# Nanobody substitutions against a PIN family toxin

The target is the PIN family toxin component of a toxin-antitoxin system from the Terrabacteria group.

Target sequence: MRVLIDTNILISALLFPSSVPARALLRAVSEDELVLCDQNIAELREVLRRKAPARLPAAEALLAELSYELIPAVVNTQKTIRDEKDQPILNAAVLYEVDAVVTGDKDFLSLGLARPRCLTAAQYLRKEW

Starting nanobody, numbered sequentially: DVQLVESGGGLVQAGGSLRVSCAASGRTKSIRFLGWFRQAPGKEREFVAAILYLFGDTYYADSVKGRFTISRDSAKNTVYLQMNSLKPEDTAVYYCAALTDIGVDDPDRPEDYDYWGQGTQVTVSS

Modelled complex:
């Protein structure tokens, strides 16, 4: 299964290596096919640069070690399937046929899409999807 | 599956230093913790140190804190245990072990480890 990990999950995993988000990242790496969007990586870098710059070298080292498929964010003017703000990460997940998105974003979680399925880290770890 | 091979054991005088190595191969991406355990004659296997394999956070038994350092070389898939200020009571067979269950948070229980190396003897003379 191709699993996209959202920015908030990546941040939590890096800051709290024993957390549920960190375990979700490890599962995606070890048992599934990790997908990251270029916008998620850019947002991660920006958040760490502002709020935890001492953690940025470790984050870069982890990203360099991880095996993942990189997909570009998709700016799509057609929003017929969503009522929310433009979601370039979600658009990329749909276009590149990602099976699941692991996220804490309630806007993603409320969409009810069949593919990608939007899951919390805890839901993803249950393998109920 | 994960395969683990220890090396670097030997005889050393009290107060000395020794580094043991654990080379990992196979499905190394599935490793949550890589840990070191030791067993002295007539004693139970005890926790020494562990590292969160991907994230690098380290854990130590109280008896070795400040003397032992666990580290990982990601390029070689090798974990090291640097043992300084060695004491006769550190004499044991040292085992490397891999824990793959992502639900386990505490690295100090040998029963949670799925894969084990053959062990390497460390002998500290007085």
């Amino acid at each position: 299964m191709r699993v996209l990990i959202d920015t908030n999950i990546l941040i939590s995993a890096l800051l709290f290596p024993s957390s549920v988000p960190a375990r979700a990242l490890l599962r995606a790496v070890s048992e599934d096919e990790l997908v990251l969007c270029d916008q998620n990586i850019a947002e991660l870098r920006e958040v760490l640069r502002r709020k935890a710059p001492a953690r940025l070298p470790a984050a870069e080292a982890l990203l360099a070690e991880l095996s993942y498929e990189l997909i570009p964010a998709v700016v799509n003017t057609q929003k017929t399937i969503r009522d929310e703000k433009d979601q370039p990460i979600l658009n990329a997940a749909v276009l590149y046929e990602v099976d699941a998105v692991v996220t804490g974003d309630k806007d993603f979680l409320s969409l009810g899409l069949a593919r990608p399925r939007c899951l919390t880290a805890a839901q993803y770890l249950r393998k109920e999807w | 599956d994960v395969q683990l091979v220890e090396s670097g054991g030997g005889l050393v005088q009290a107060g000395g230093s020794l580094r043991v190595s654990c080379a990992a191969s196979g499905r190394t991406k599935s490793i949550r913790f890589l840990g070191w355990f030791r067993q002295a004659p007539g004693k139970e296997r005890e926790f020494v140190a562990a590292i969160l394999y991907l994230f690098g956070d380290t854990y130590y038994a109280d008896s070795v804190k400040g003397r032992f350092t666990i580290s990982r070389d990601s390029a070689k898939n090798t974990v090291y245990l640097q043992m300084n200020s060695l004491k006769p009571e550190d004499t044991a067979v040292y085992y490397c072990a891999a824990l793959t269950d992502i639900g386990v948070d505490d690295p100090d229980r040998p029963e949670d480890y799925d894969y084990w190396g053959q062990g390497t003897q460390v002998t500290v003379s007085s």

Every structure and binding outcome here is computed, and none has been measured.

## Trial 1

Problem: The nanobody's Lys29 (CDR1) touches target Val29, its Ile102 (CDR3) meets target Leu26 and Arg27, and its Leu99 (CDR3) has no steady partner. What happens with arginine in place of Lys29, glycine in place of Leu99 and leucine in place of Ile102?

Solution: Predicted binding is weaker than for the starting design. No reliable pose emerges to reveal why.

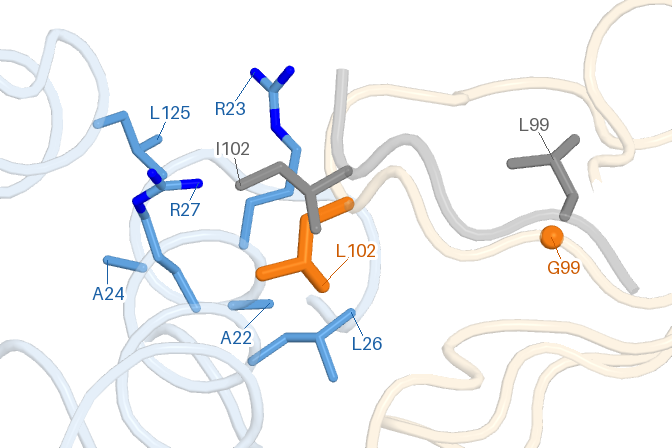
Leucine at 102 and glycine at 99, overlaid on the earlier pose near target Leu26 and Arg27, with old side chains gray, new ones orange and target residues blue. Each close-up shows one of several predicted models, with close polar atoms joined by dashes; the text follows the consensus of the predictions, so the two can differ.

## Trial 2

Problem: Arg32 (CDR1) touches target Leu26 and the like-charged Arg23. In CDR2, Leu54 meets target Leu62 and Leu66, while Phe55 covers target Ala13, Pro17, Ala22 and Leu25. How do isoleucine in place of Arg32, isoleucine in place of Leu54 and arginine in place of Phe55 fare?

Solution: They rank lower, with an uncertain pose. Putting charge into a nonpolar patch is one possible cost.

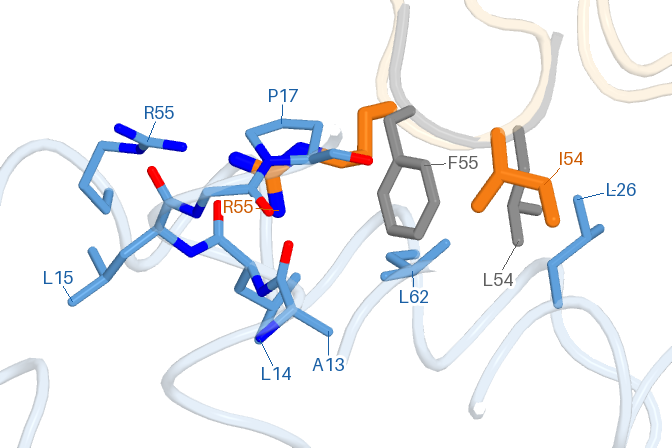
Arginine at 55 and isoleucine at 54, overlaid on the earlier pose near target Pro17 and Leu62.

## Trial 3

Problem: The nanobody's Arg27 (CDR1) hydrogen-bonds to the backbone of target Ser30 and forms a salt bridge with target Glu31. What does histidine in place of Arg27 do?

Solution: It is predicted to impair binding, and the pose is unresolved. Shorter and mostly uncharged, histidine probably cannot sustain those bonds.

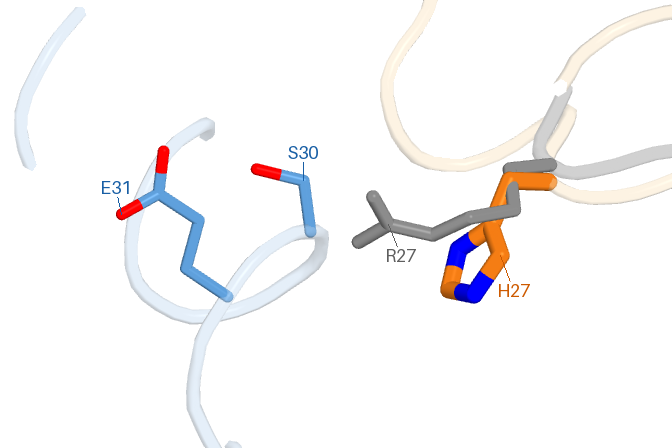
Histidine at 27 near target Ser30 and Glu31.

## Trial 4

Problem: Lys29 touches target Val29, Phe55 covers the nonpolar patch, and Tyr59 (CDR2) hydrogen-bonds to target Ser18. What about tyrosine in place of Lys29, isoleucine in place of Phe55 and lysine in place of Tyr59?

Solution: The variant comes out behind in the prediction, without a dependable pose. Isoleucine may cover too little of the patch, though any of the three could be responsible.

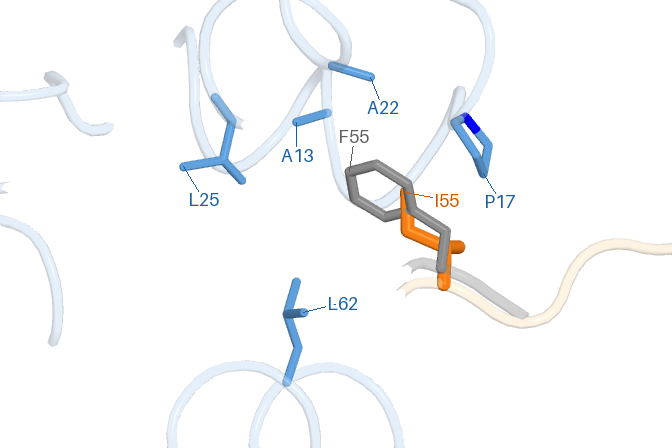
Isoleucine at 55, overlaid on the earlier pose near target Pro17 and Ala22.

## Trial 5

Problem: Arg32 lies against target Arg23 and Leu26, and Asp105 (CDR3) grazes target Ser18 and Arg23. What follows from serine in place of Arg32 and glutamine in place of Asp105?

Solution: Predicted binding weakens and the placement is unclear. Lost packing or a lost negative charge may outweigh any relief from repulsion.

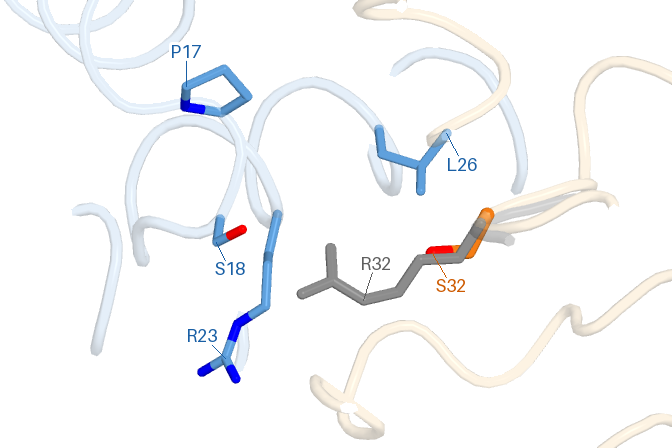
Serine at 32 near target Arg23 and Leu26.

## Trial 6

Problem: Leu52 (CDR2) rests on target Pro17, and Ile102 on target Leu26 and Arg27. How does the nanobody respond to phenylalanine in place of Leu52 and valine in place of Ile102?

Solution: It ranks lower, with no trustworthy pose. Both positions remain hydrophobic, so size or shape may matter.

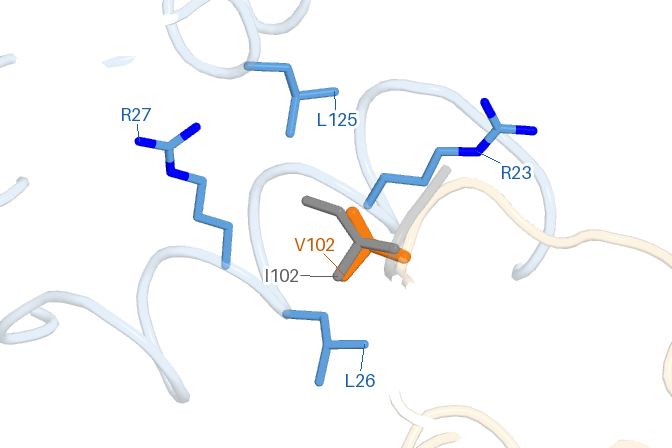
Valine at 102 near target Leu26 and Arg27.

## Trial 7

Problem: The nanobody's Arg27 bonds with target Ser30 and Glu31. What happens with asparagine in place of Arg27?

Solution: Predicted binding is weaker and the pose uncertain. Like histidine, asparagine can donate hydrogen bonds, which suggests that arginine's reach or charge is what counts.

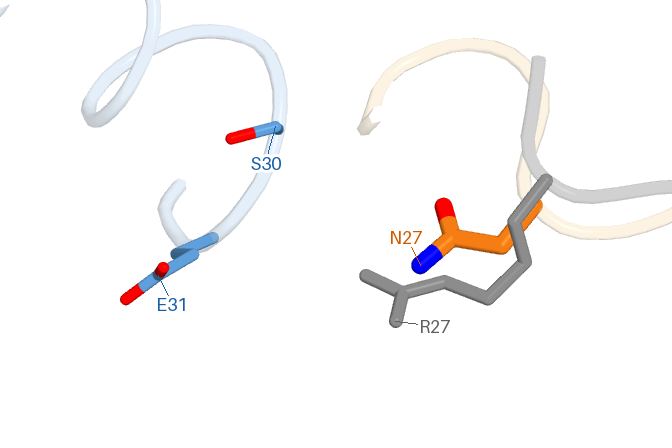
Asparagine at 27 near target Ser30 and Glu31.

## Trial 8

Problem: Phe55 contacts target Ala13, Pro17, Ala22 and Leu25. What does tryptophan in place of Phe55 do?

Solution: Predicted binding is far stronger, making this the running best. Trp55 hydrogen-bonds to the backbone of target Ala13 and Leu14 and lies against target Pro17, Ala22 and Leu62. The likely reason is that indole combines a broad nonpolar face with an NH donor that phenylalanine lacks. Elsewhere, Ile102 shifts from target Arg27 to Arg23, gaining a backbone hydrogen bond, while Arg32 and Asp57 lose some packing.

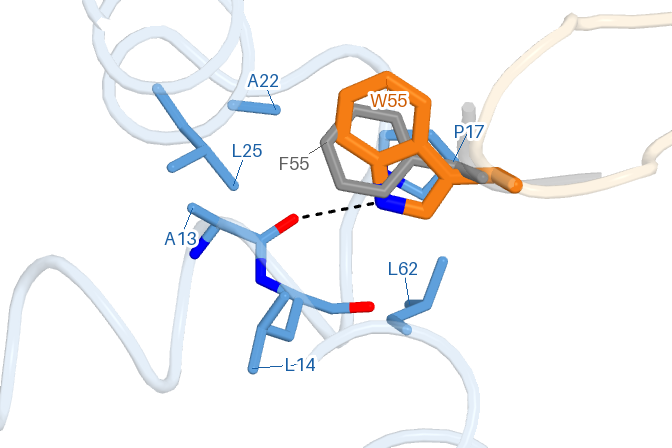
Tryptophan at 55 near target Ala13, Leu14 and Pro17.

## Trial 9

Problem: Arg32 touches target Leu26, Trp55 bonds to the target backbone, and Ile102 meets target Arg23 and Leu26. What about tyrosine in place of Arg32, phenylalanine in place of Trp55 and leucine in place of Ile102?

Solution: The variant falls far behind in the prediction and has no reliable pose. Undoing the tryptophan gain probably contributes.

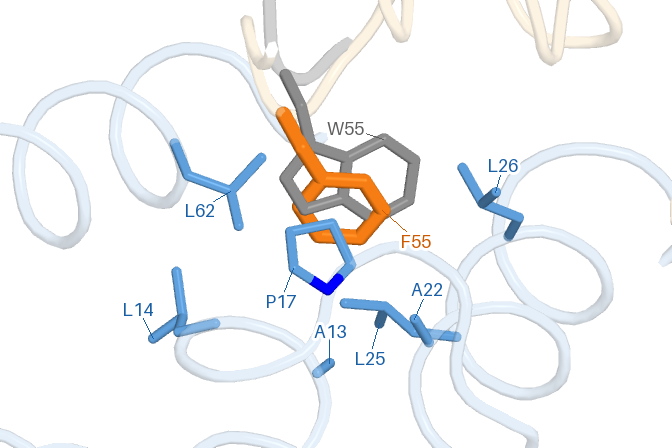
Phenylalanine at 55 near target Ala13, Leu14 and Pro17.

## Trial 10

Problem: Ile102 lies against target Arg23 and Leu26, its backbone bonding to Arg23. How does phenylalanine in place of Ile102 fare?

Solution: It ranks lower than the running best. Phe102 keeps those contacts and adds target Arg27, so the contacts do not explain the loss.

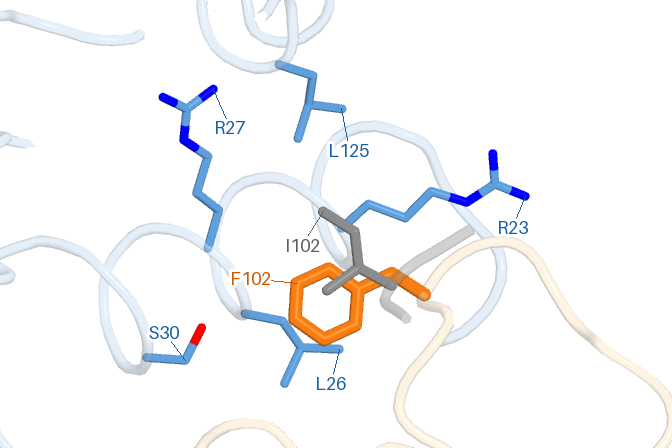
Phenylalanine at 102 near target Arg23, Leu26 and Arg27.

## Trial 11

Problem: Lys29 now touches target Val29 and hydrogen-bonds to target Ser67, Leu52 meets target Pro17, and Asp105 forms a salt bridge with target Arg23. What follows from serine in place of Lys29, serine in place of Leu52 and glycine in place of Asp105?

Solution: Predicted binding is much weaker, with the pose unresolved. Shrinking all three side chains plausibly removes both packing and polar bonds.

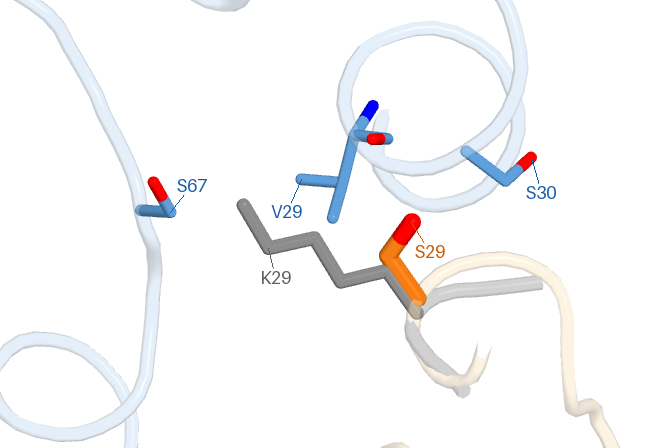
Serine at 29, overlaid on the earlier pose near target Val29 and Ser67.

## Trial 12

Problem: Lys29 reaches target Val29 and Ser67, Arg32 touches target Leu26, and Trp55 bonds to target Ala13 and Leu14. What happens with isoleucine in place of Lys29, phenylalanine in place of Arg32 and leucine in place of Trp55?

Solution: The combination is predicted to impair binding greatly, and its placement is uncertain. None of the new side chains can hydrogen-bond, which may be the cost.

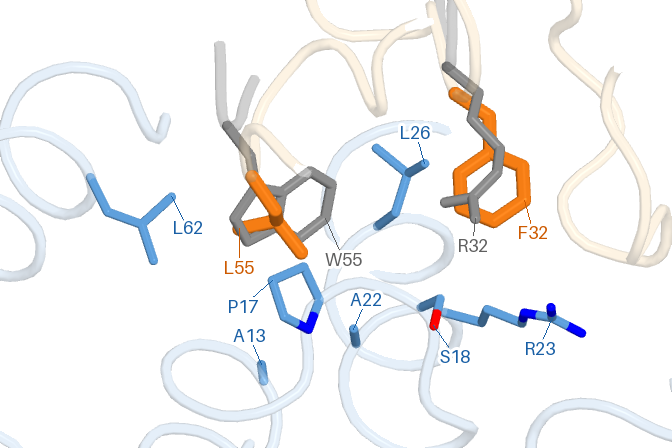
Leucine at 55 and phenylalanine at 32 near target Pro17, Arg23 and Leu26.

## Trial 13

Problem: Leu52 rests on target Pro17, and Ile102 on target Arg23 and Leu26. What about tyrosine in place of Leu52 and glycine in place of Ile102?

Solution: This pair ranks far lower and yields no dependable pose. Glycine offers no side chain for packing, and tyrosine may crowd its site, but the effects cannot be separated.

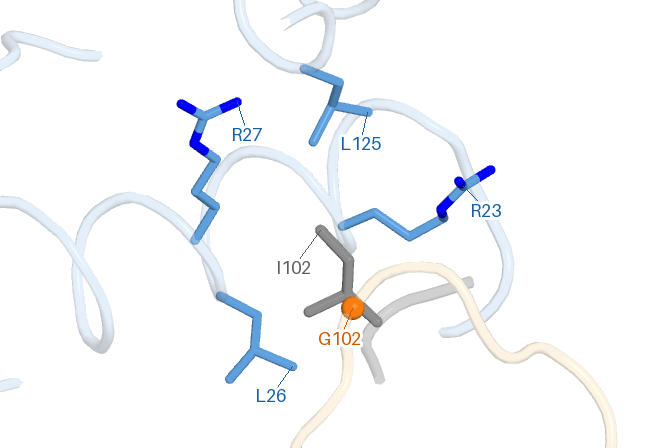
Glycine at 102 near target Arg23 and Leu26.

## Trial 14

Problem: Leu54 touches target Leu62 and Leu66, while Val104 (CDR3) has no steady partner. How do phenylalanine in place of Leu54 and alanine in place of Val104 fare?

Solution: They come out ahead in the prediction, and both join the running best. Phe54 keeps both leucines and adds target Leu14, while Ala104 makes no lasting contact. Lys29 gains target Ser30, Trp55 loses target Leu62, and Ile102 loses its backbone bond. Broader hydrophobic packing may explain the gain, though neither substitution is tested alone.

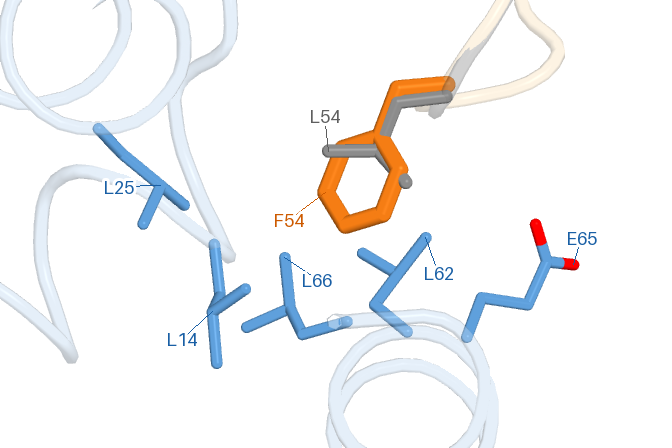
Phenylalanine at 54 near target Leu14, Leu62 and Leu66.

## Trial 15

Problem: Asp57 (CDR2) only brushes target Pro17. What does asparagine in place of Asp57 do?

Solution: Predicted binding is essentially unchanged, and the running best stands. Asn57 remains peripheral, so charge here probably matters little. Hydrogen bonds appear from Lys29 to target Ser67 and from framework Ser74 to target Glu65, without evident benefit.

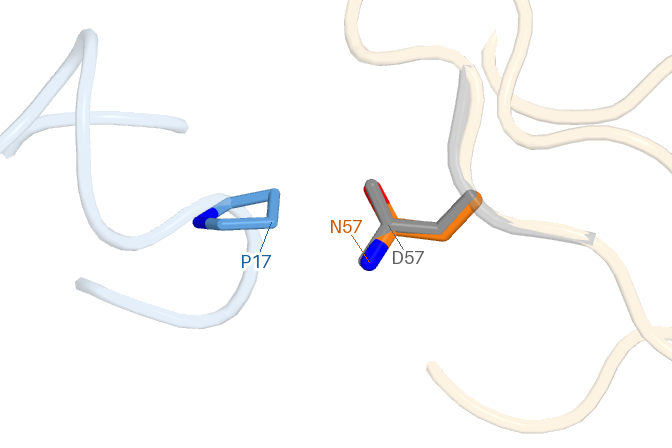
Asparagine at 57 near target Pro17.

## Trial 16

Problem: The nanobody's Arg27 bonds to the backbone of target Ser30, and Gly103 (CDR3) grazes target Arg23. What follows from histidine in place of Arg27 and leucine in place of Gly103?

Solution: The variant ranks lower. The backbones of Leu103 and Ile102 gain bonds to target Arg23, but His27 has no steady partner and Lys29 loses target Ser30. Histidine is the likelier cause, since it also ranks lower alone in trial 3.

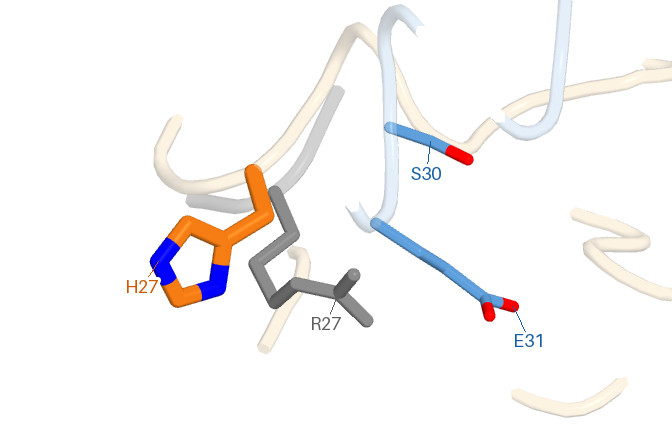
Histidine at 27 near target Ser30 and Glu31.

## Trial 17

Problem: Asp57 brushes target Pro17, Gly103 grazes target Arg23, and Pro107 (CDR3) has no steady partner. What happens with asparagine in place of Asp57, leucine in place of Gly103 and tyrosine in place of Pro107?

Solution: Predicted binding is stronger, and all three enter the running best. The backbones of Leu103 and Ile102 bond to target Arg23, Ser74 bonds to target Glu65, and Lys29 loses target Val29. Asn57 stays peripheral and Tyr107 makes no lasting contact. Since asparagine alone is neutral, the CDR3 substitutions may help by shaping the loop, but neither is isolated.

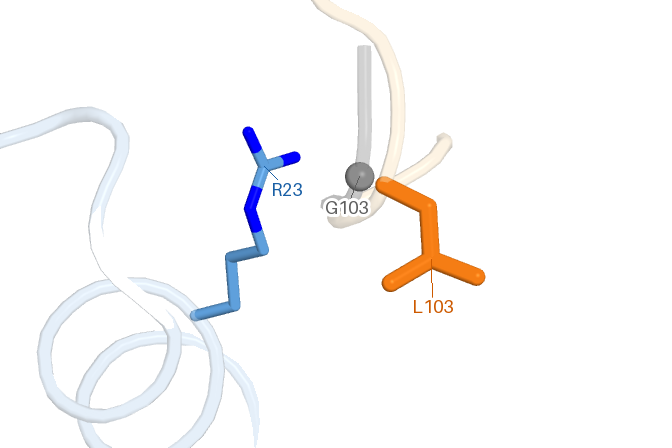
Leucine at 103 near target Arg23.

## What this target wants

The best design overall carries Phe54, Trp55, Asn57, Leu103, Ala104 and Tyr107. It ranks far above the start, with a confidently predicted interface.

Final sequence: DVQLVESGGGLVQAGGSLRVSCAASGRTKSIRFLGWFRQAPGKEREFVAAILYFWGNTYYADSVKGRFTISRDSAKNTVYLQMNSLKPEDTAVYYCAALTDILADDYDRPEDYDYWGQGTQVTVSS

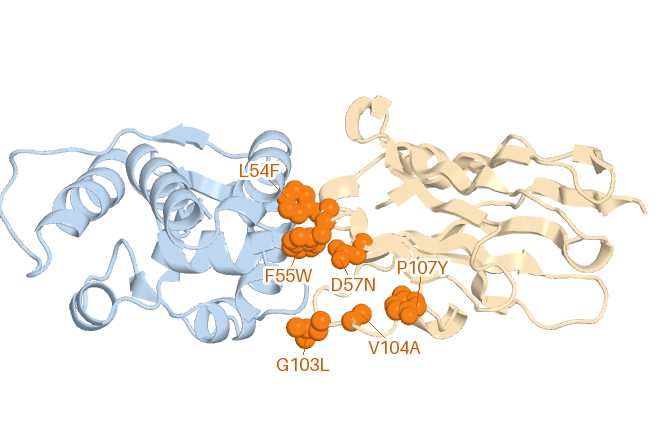
The final complex, with the target pale blue, the nanobody pale orange and side chains differing from the start as orange spheres.

Above all, the predictions favor tryptophan at nanobody position 55, covering target Pro17 and Ala22 while bonding to the backbone of Ala13 and Leu14. Beside it, they favor hydrophobic side chains: leucine at 52 and, less certainly, phenylalanine at 54 against the target's leucines. Position 27 prefers arginine, which reaches target Ser30, and 102 prefers isoleucine against target Leu26.

The favored design holds target Arg23 through the backbone at 102 and 103 and an aspartate at 105. It also keeps Lys29 for target Ser67, Arg32 for target Pro17 and Leu26, and framework Arg72 and Ser74 for target Glu65, though none is tested alone.

The predictions disfavor shorter polar residues at 27, phenylalanine at 102 and giving up tryptophan at 55. Every variant that changes 29, 32, 52 or 105 also ranks lower, although always with other substitutions present.